Side-chain replacements in an antibody Fv directed at a Bdellovibrionales thioesterase family protein

The target is a thioesterase family protein from a Bdellovibrionales bacterium, possibly a single domain of it. The site spans several strands, adjoining loops and a charged helix near the C-terminus. All structures and binding effects described here are computed, not measured.

Target sequence: MKFSRELSCHFDLCDPAGILFYGQAFFICHQTIEEFVQHIGIHWEEWFANPKLSVPVRHAEAEYTLPIHAGDKFKAVLQLNKLGSSSVCFEVNLINSKGESCAKVTNIHVFIDRESGKKTNIPGSFEDRLRRYLSA

Starting Fv: VH: QVQLQQSGAEVMKPGASVKISCKGTGYTSDSFFLEWVKQRPGHGLERIGEIDIEVGKTNYNEKFRGKATFTADKSSKTAYMQLSSLTSEDSAVYYCARLPGANDPESYWGQGTSVTVSS VL: DVLMTQTPLSLPVSLGDQASISCRSSQSLDDEYFDILLEWYLQKPGQSPKLLIYKVSNRVSGVPDRFSGSGSGTDFTLKISRVEAEDLGVYYCFQGSYLPWTFGGGTKLEIK

Modelled complex:
């Protein structure tokens, strides 16, 4: 499956050339992950404010192929590229109104036990819900 | 304990369709991906794809797109795989299985269903 | 697709011998942030496959300690320190790291 949300390229997201500032791709990616977590039925606190569990970003990268101009509508489309025992790789693809990929953001999150500070297994209920969005 | 019981052997003619069932006991209703695996003599094991029996979501290996179709009956905890337009290449033993998840080192396999496509 | 190549295709042994089975992937399974999801299965004649080893080297509960898995990158090995009659059958490696998930071609462990 894929999760998507619609966005507008607002004035304040743009650089002086009138296109989406490259750094905004990471904010859009994380906001999309945040909405996705709730969409799959995980309460916000269970993922982001859990007293026993931390899910930090360990790696983030982006590739830019086409501009998104101020005032444009576009979609952020999320899927999982990889699901491990303690790690998940999200891919967020920013797609313009023509259906063209403009940017791809890849985030790797690792599940950490707060008490020990060491990586820990993804909770089984989280894993099952995440697996539905795993694709090639 | 999860146990997977498959339907019996099938002898089919080329061009026909066949539907294999896999009934599970000991399932929890909350989470169950069921895998389908093909084994031809001399070709080893080949994963066809999976179905999430809770929500009916399917995922196919591209190689089997259009060949295999997965369905499930949540109330009877039974998964089905239909193979269409049968050829001799479809002659195999087909397993339903729960393969290990990233955090679940358990696997459960059905007994296998032999499909023979004879000219 | 990640191709999993097993060698040998057939491994004749005497009971009590050490056995070693190799599995090579067409691309590295190493990852800085993900465990390697490489598994070993045994299929005895007339039976369904049974999981022995997961995540390269972890034995499933109830699997004898004479079975050991190792490896990284593209090269993985299953070793049996002292082969017993119940160990005979076909061994398969499997990678669950990259879609589509793939099995090796199998290695038949048989008596000389």
């Amino acid at each position: 499956m894929k999760f998507s949300r619609e966005l507008s390229c607002h004035f304040d997201l743009c650089d002086p050339a009138g296109i989406l500032f490259y750094g905004q791709a990471f904010f859009i990616c994380h906001q999309t992950i945040e909405e996705f977590v709730q969409h799959i039925g995980i309460h916000w606190e269970e993922w982001f404010a859990n007293p026993k569990l931390s899910v930090p970003v360990r790696h983030a990268e982006a590739e830019y192929t086409l501009p998104i101009h101020a005032g444009d509508k576009f979609k952020a489309v999320l899927q999982l590229n990889k699901l491990g025992s303690s790690s998940v790789c999200f891919e967020v693809n920013l797609i313009n109104s023509k259906g063209e990929s403009c940017a791809k953001v890849t985030n790797i999150h690792v599940f950490i036990d707060r008490e020990s500070g060491k990586k820990t297994n993804i909770p089984g209920s989280f894993e099952d819900r995440l697996r539905r969005y795993l694709s090639a | 304990q999860v146990q997977l019981q498959q339907s019996g052997a099938e002898v089919m003619k080329p061009g026909a369709s066949v539907k294999i069932s896999c009934k599970g006991t000991g399932y929890t209703s909350d989470s169950f991906f069921l895998e389908w695996v093909k084994q031809r003599p001399g070709h080893g094991l080949e994963r066809i794809g999976e179905i999430d029996i809770e929500v009916g979501k399917t995922n196919y290996n591209e190689k089997f797109r259009g060949k295999a179709t997965f369905t499930a009956d949540k109330s009877s905890k039974t998964a089905y795989m239909q193979l269409s337009s049968l050829t001799s290449e479809d002659s195999a033993v087909y397993y339903c299985a729960r393969l290990p998840g990233a955090n679940d080192p358990e696997s459960y396999w059905g007994q296998g269903t032999s499909v023979t496509v004879s000219s | 697709d990640v191709l999993m190549t097993q060698t040998p295709l057939s491994l004749p042994v005497s009971l009590g011998d050490q056995a070693s089975i190799s599995c090579r992937s067409s691309q590295s399974l190493d990852d800085e942030y993900f465990d390697i999801l490489l598994e070993w299965y045994l299929q005895k004649p007339g039976q369904s496959p049974k999981l022995l080893i997961y995540k390269v080297s972890n034995r499933v509960s109830g699997v004898p300690d004479r079975f050991s898995g190792s490896g990284s990158g593209t090269d993985f090995t299953l070793k049996i320190s002292r082969v017993e009659a119940e160990d005979l059958g076909v061994y398969y490696c499997f990678q669950g790291s990259y879609l589509p998930w793939t099995f090796g071609g199998g290695t038949k462990l048989e008596i000389k």

Numbering is sequential along each chain rather than by an antibody convention. Binder residues are marked heavy-chain or light-chain; all others belong to the target. Each variant is made from, and compared with, the working design, meaning the best so far.

1. Heavy-chain F33E replaces a CDR-H1 ring that rests against R131 and R132. Predicted binding is far worse than that of the working design. No reliable pose emerges. Although glutamate complements arginine in charge, this position probably needs nonpolar surface against the arginine side chains.

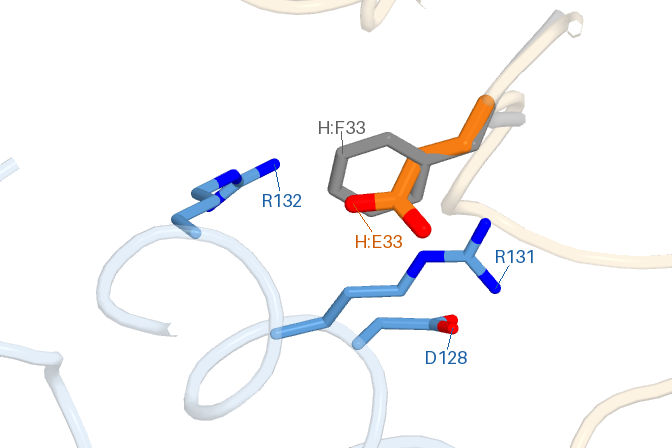
Heavy-chain F33E is overlaid on the earlier pose, with the old side chain gray, the new one orange and target D128, R131 and R132 blue. Each close-up shows one of several predicted models, with close polar atoms joined by dashes; the text goes by what most predictions agree on, which may be fewer bonds.

2. Light-chain L37N modifies a CDR-L1 residue that grazes L83. Predicted affinity rises sharply, and the variant becomes the working design. The smaller, polar asparagine has no persistent target contact, and light-chain D35 loses its hydrogen bond to S85. These contacts do not explain the gain.

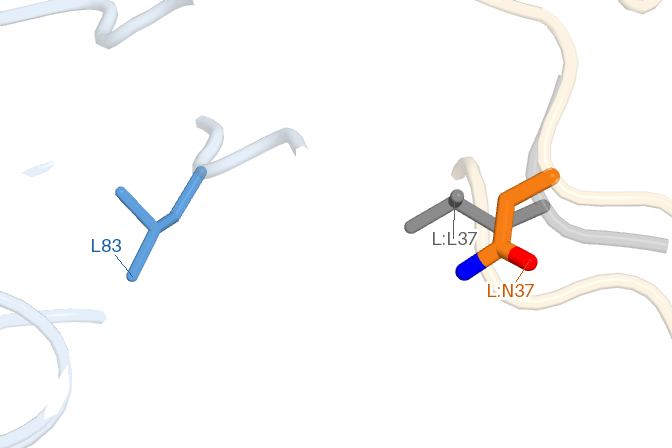
Light-chain L37N is shown with L83.

3. Heavy-chain D30E lengthens a CDR-H1 acid that lightly touches D128. Here the replacement lowers predicted binding. The glutamate makes no lasting contact, and neighboring heavy-chain S31 loses a hydrogen bond to D128, suggesting a small shift in the loop.

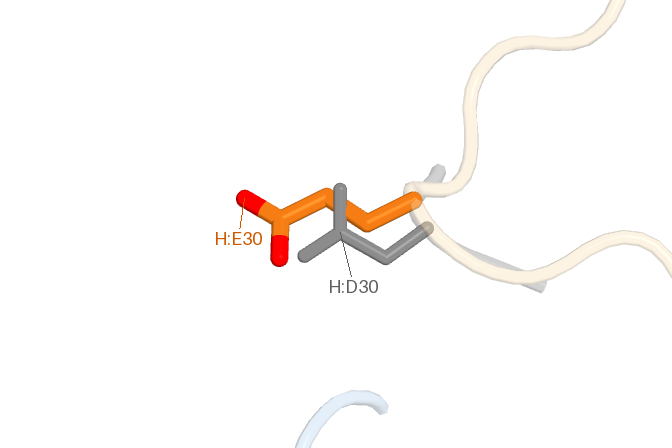
Heavy-chain D30E is shown, with no target residue near enough to draw.

4. Light-chain Y33W enlarges a CDR-L1 ring that lies against R58, H59 and I108, at a residue whose backbone hydrogen-bonds to S87. Applied to the working design, it strongly disfavors binding in the prediction. The complex cannot be placed with confidence. The indole may be too bulky for a surface that suits tyrosine.

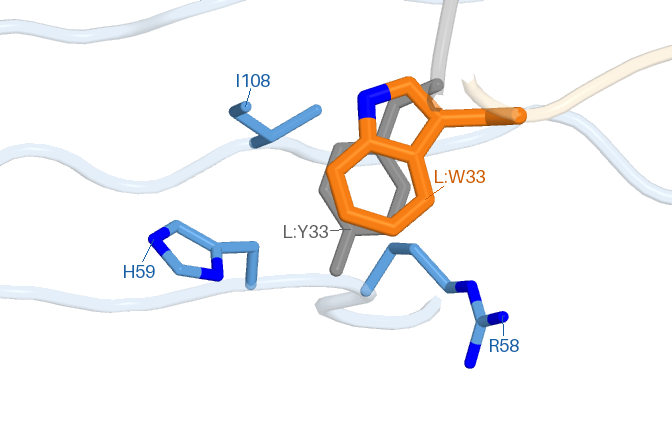
Light-chain Y33W is shown with R58, H59 and I108.

5. Light-chain Y98R replaces a CDR-L3 tyrosine that hydrogen-bonds to K82. For this binder, the change is predicted to hinder binding severely. Arginine brings a positive charge close to the lysine, probably exchanging a favorable bond for repulsion.

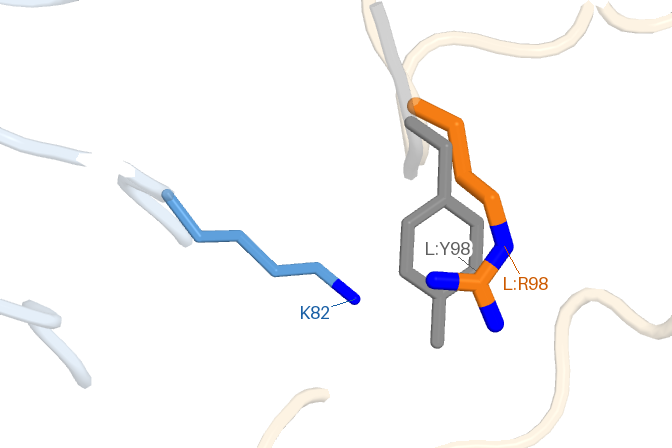
Light-chain Y98R is shown with K82.

6. Light-chain L99W alters a CDR-L3 leucine that sits against L134, S135 and A136. Relative to the working design, it is predicted to be detrimental to binding. Tryptophan retains only A136, while light-chain Y98 loses its bond to K82 and light-chain W101 leaves L134. Light-chain Y33 gains a hydrogen bond to H59, but heavy-chain R47 approaches the like-charged R131. The larger ring appears to disturb the fit of CDR-L3.

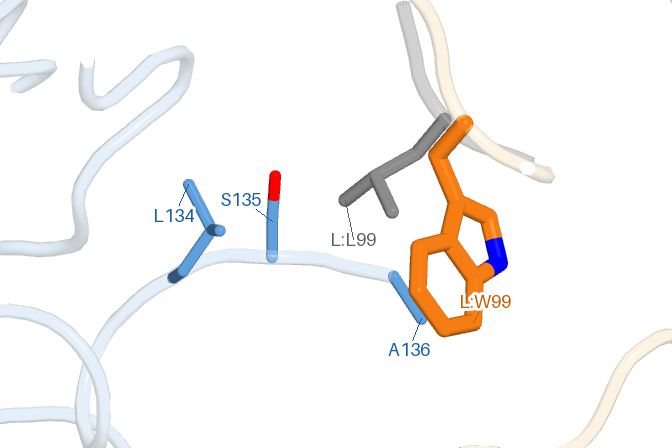
Light-chain L99W is shown with L134, S135 and A136.

7. Light-chain D35Q removes a CDR-L1 charge that forms a salt bridge with K119. Predicted binding is on par with that of the working design, which is retained. Glutamine finds no stable partner, and the pose changes. The bridge may be dispensable, although the altered pose makes its contribution hard to judge.

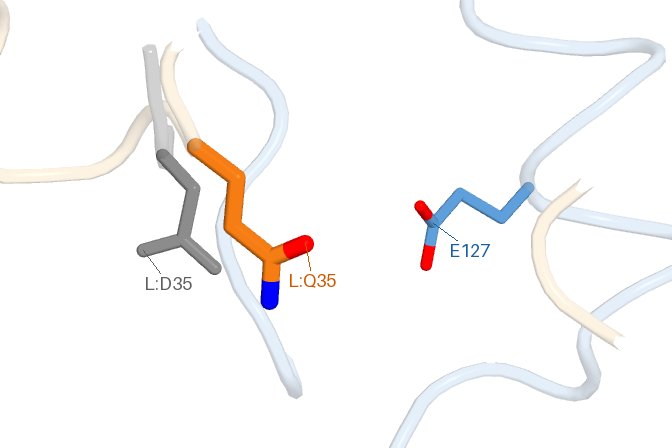
Light-chain D35Q is shown with E127, the earlier binder overlaid on the new pose.

8. Heavy-chain A102N modifies a CDR-H3 alanine that nestles against S85 and N121 and bonds through its backbone to N121 and E127. Modelled affinity falls. Asparagine hydrogen-bonds to E127 and the L83 backbone, and heavy-chain N103 gains a bond to N121. However, the backbone bond from heavy-chain position 102 to N121 gives way to one with S85, and heavy-chain S31 loses its bond to D128. The added bonds may not repay the cost of burying a larger polar group.

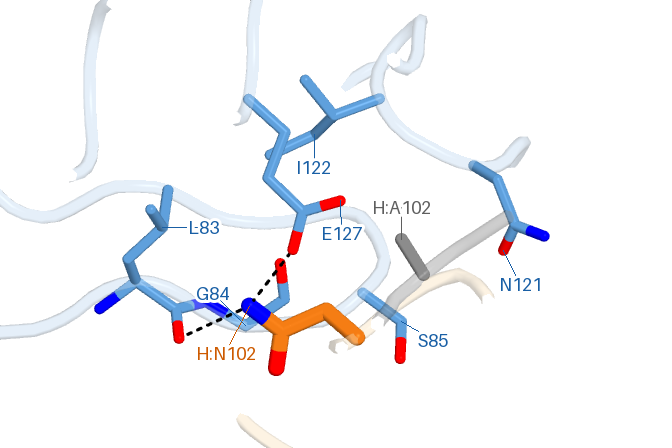
Heavy-chain A102N is shown with L83, G84, S85, N121, I122 and E127.

9. Heavy-chain F33I puts a branched aliphatic side chain in place of the ring on R131 and R132. Here predicted binding stays steady, and the working design is unchanged. Isoleucine keeps contact with R131, while heavy-chain D52 settles against R132. Taken with the glutamate variant, this suggests that nonpolar character matters more than aromaticity.

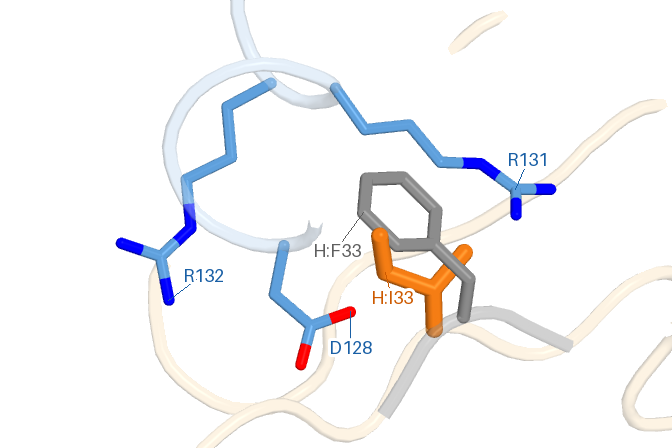
Heavy-chain F33I is shown with D128, R131 and R132.

10. Heavy-chain N59Y enlarges a CDR-H2 residue in marginal contact with L134. Applied to the working design, it greatly disfavors computed binding. No dependable pose is found, so the cause is uncertain, but there may be too little room for a ring.

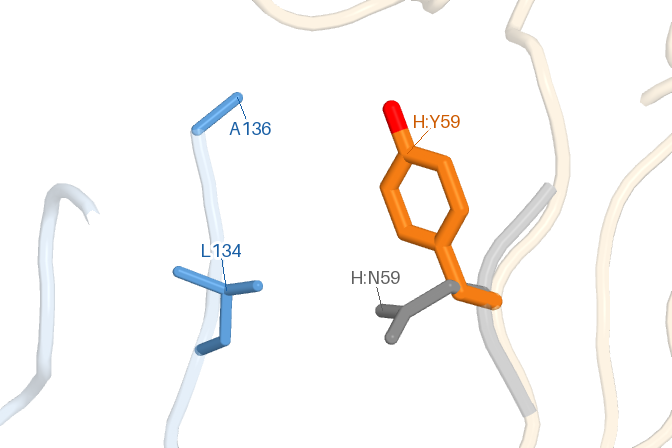
Heavy-chain N59Y is overlaid on the earlier pose, with L134 and A136.

11. Heavy-chain F33Y/light-chain Y33E changes both the ring on R131 and R132 and the ring on R58, H59 and I108. The pair is predicted to hinder binding severely. The pose is left undetermined. Loss of the light-chain ring is a plausible cause, but its effect cannot be separated from that of the added heavy-chain hydroxyl.

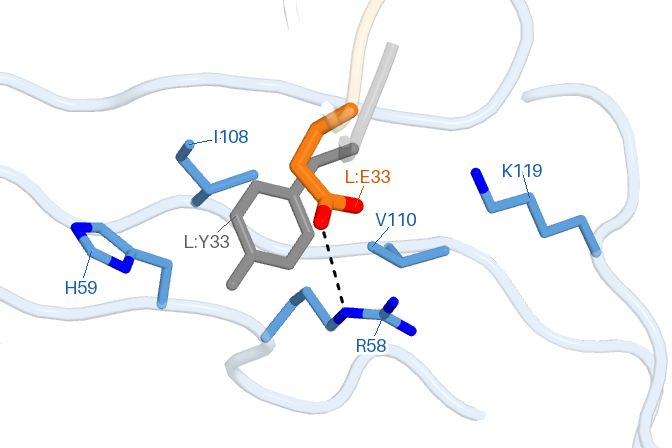
Light-chain Y33E is shown with R58, H59, I108, V110 and K119.

12. Heavy-chain N103S shortens a CDR-H3 residue that hydrogen-bonds to the I122 backbone. It is predicted to be beneficial for binding and is carried forward. Serine only brushes I122, G124 and E127. Heavy-chain R98 gains a salt bridge with D128 as heavy-chain S31 loses its bond to that residue. The smaller side chain may let the loop settle so that the charges pair.

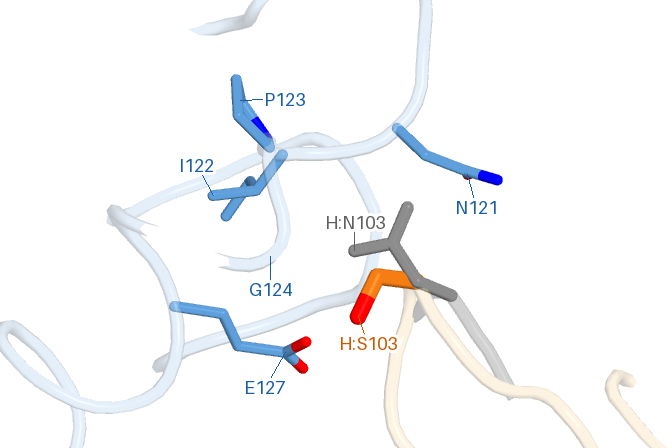
Heavy-chain N103S is shown with N121, I122, P123, G124 and E127.

13. Heavy-chain T28S removes a methyl group from a CDR-H1 residue with no persistent target contact. Expected binding matches that of the working design, which is retained. Serine likewise stays clear of the target, consistent with a position outside the interface.

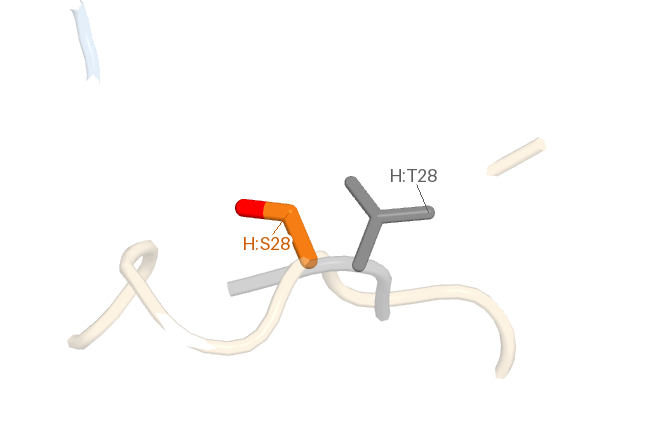
Heavy-chain T28S is shown, with no target residue in drawing range.

14. Heavy-chain D52M replaces the CDR-H2 acid that forms a salt bridge with R132. Predicted affinity falls. Methionine lies against R132, but heavy-chain V55 and K57 both lose contact with it. Nonpolar packing seems a poor substitute for a charge pair that may also hold the arginine in place.

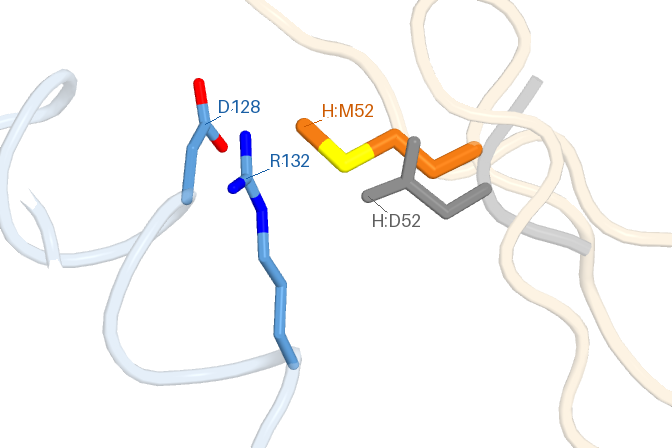
Heavy-chain D52M is shown with D128 and R132.

15. Light-chain Y33D puts a short acid in place of the tyrosine on R58, H59 and I108. Here the replacement lowers predicted binding substantially. The pose changes, and aspartate instead touches G84 and forms a salt bridge with K82. Together with the other variants at this position, the result suggests that a tyrosine-sized ring helps seat CDR-L1.

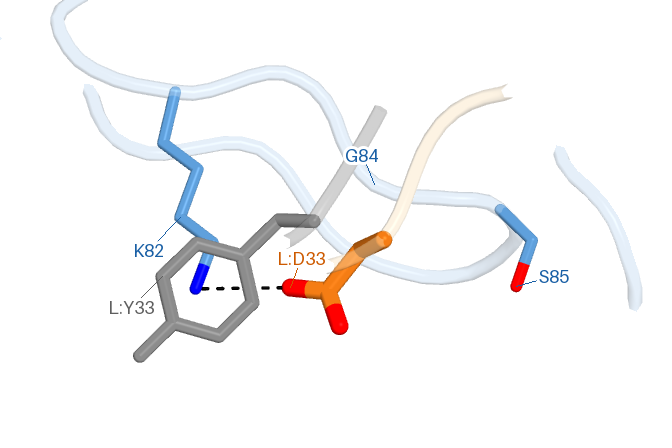
Light-chain Y33D is shown with K82, G84 and S85, the earlier binder overlaid on the new pose.

16. Heavy-chain D104N neutralizes a CDR-H3 acid that has no lasting target contact. Applied to the working design, it is binding-neutral in the prediction and is not kept. Asparagine grazes E127, and heavy-chain S103 gains a hydrogen bond to that residue, while heavy-chain V55 leaves R132 and light-chain L99 leaves S135. These small changes may offset one another.

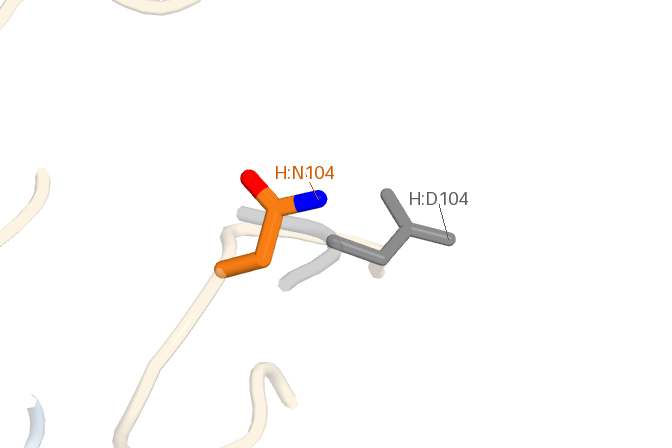
Heavy-chain D104N is shown, with no target residue close enough to include.

17. Light-chain N37L/G96K restores the original CDR-L1 leucine and adds a lysine in CDR-L3; neither outgoing residue has a stable target contact. The pair is predicted to help binding and is carried forward. Leucine rests against G84, lysine makes no steady contact, and light-chain L99 and W101 lose contact with S135 and L134, respectively. Neither replacement can be credited alone. Because removing this leucine was favorable earlier, its value may depend on the surrounding sequence.

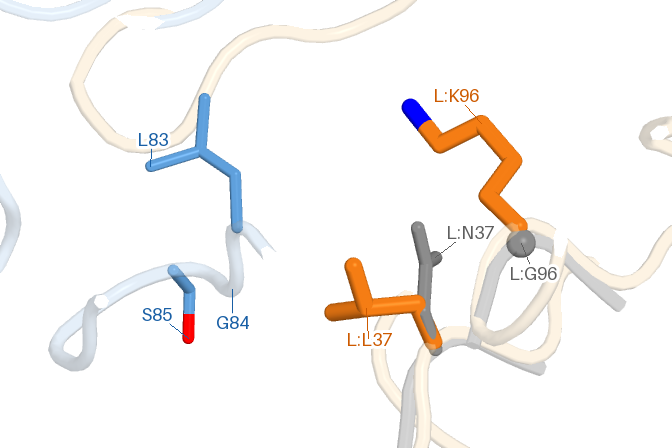
Light-chain N37L/G96K is shown with L83, G84 and S85.

This last variant is the best overall. It differs from the start only by heavy-chain N103S and light-chain G96K, yet its predicted binding is far better, and its interface is modelled with confidence.

Final Fv: VH: QVQLQQSGAEVMKPGASVKISCKGTGYTSDSFFLEWVKQRPGHGLERIGEIDIEVGKTNYNEKFRGKATFTADKSSKTAYMQLSSLTSEDSAVYYCARLPGASDPESYWGQGTSVTVSS VL: DVLMTQTPLSLPVSLGDQASISCRSSQSLDDEYFDILLEWYLQKPGQSPKLLIYKVSNRVSGVPDRFSGSGSGTDFTLKISRVEAEDLGVYYCFQKSYLPWTFGGGTKLEIK

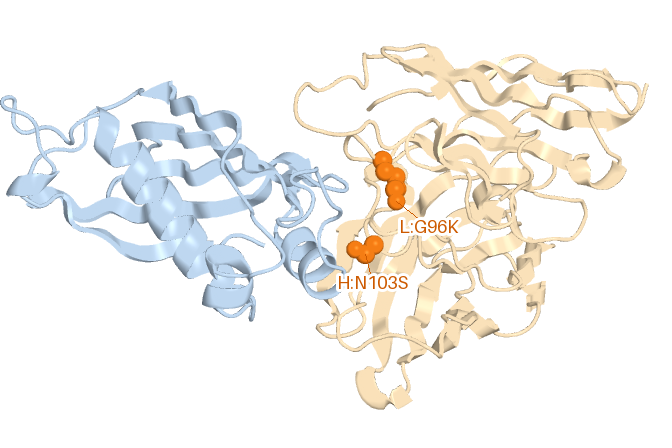
The final complex is shown with the target pale blue, the binder pale orange and the side chains that differ from the start as orange spheres.

On the target helix, the predictions favor a nonpolar side chain, phenylalanine or isoleucine, at heavy-chain position 33, with acids nearby. Heavy-chain D52 pairs with R132, and the untested heavy-chain E35 and E50 pair with R131. In the final model, heavy-chain D30 also pairs with R129 and heavy-chain R98 with D128. Small residues, alanine and serine, are preferred at heavy-chain positions 102 and 103, near N121, I122 and E127.

On the strands, the predictions favor light-chain Y33 against R58, H59 and I108, light-chain Y98 bonded to K82, and light-chain L99 against L134 and A136. Light-chain F34 packs broadly around K82 to C89, and light-chain D31 pairs with K82, though neither is varied. Light-chain L37 and K96 are supported only as a pair.

The predictions argue against acids in place of either position-33 ring, a positive charge beside K82, and loss of the acid facing R132. They also disfavor larger side chains at heavy-chain positions 30, 59 and 102 and light-chain positions 33 and 99, even where these add hydrogen bonds.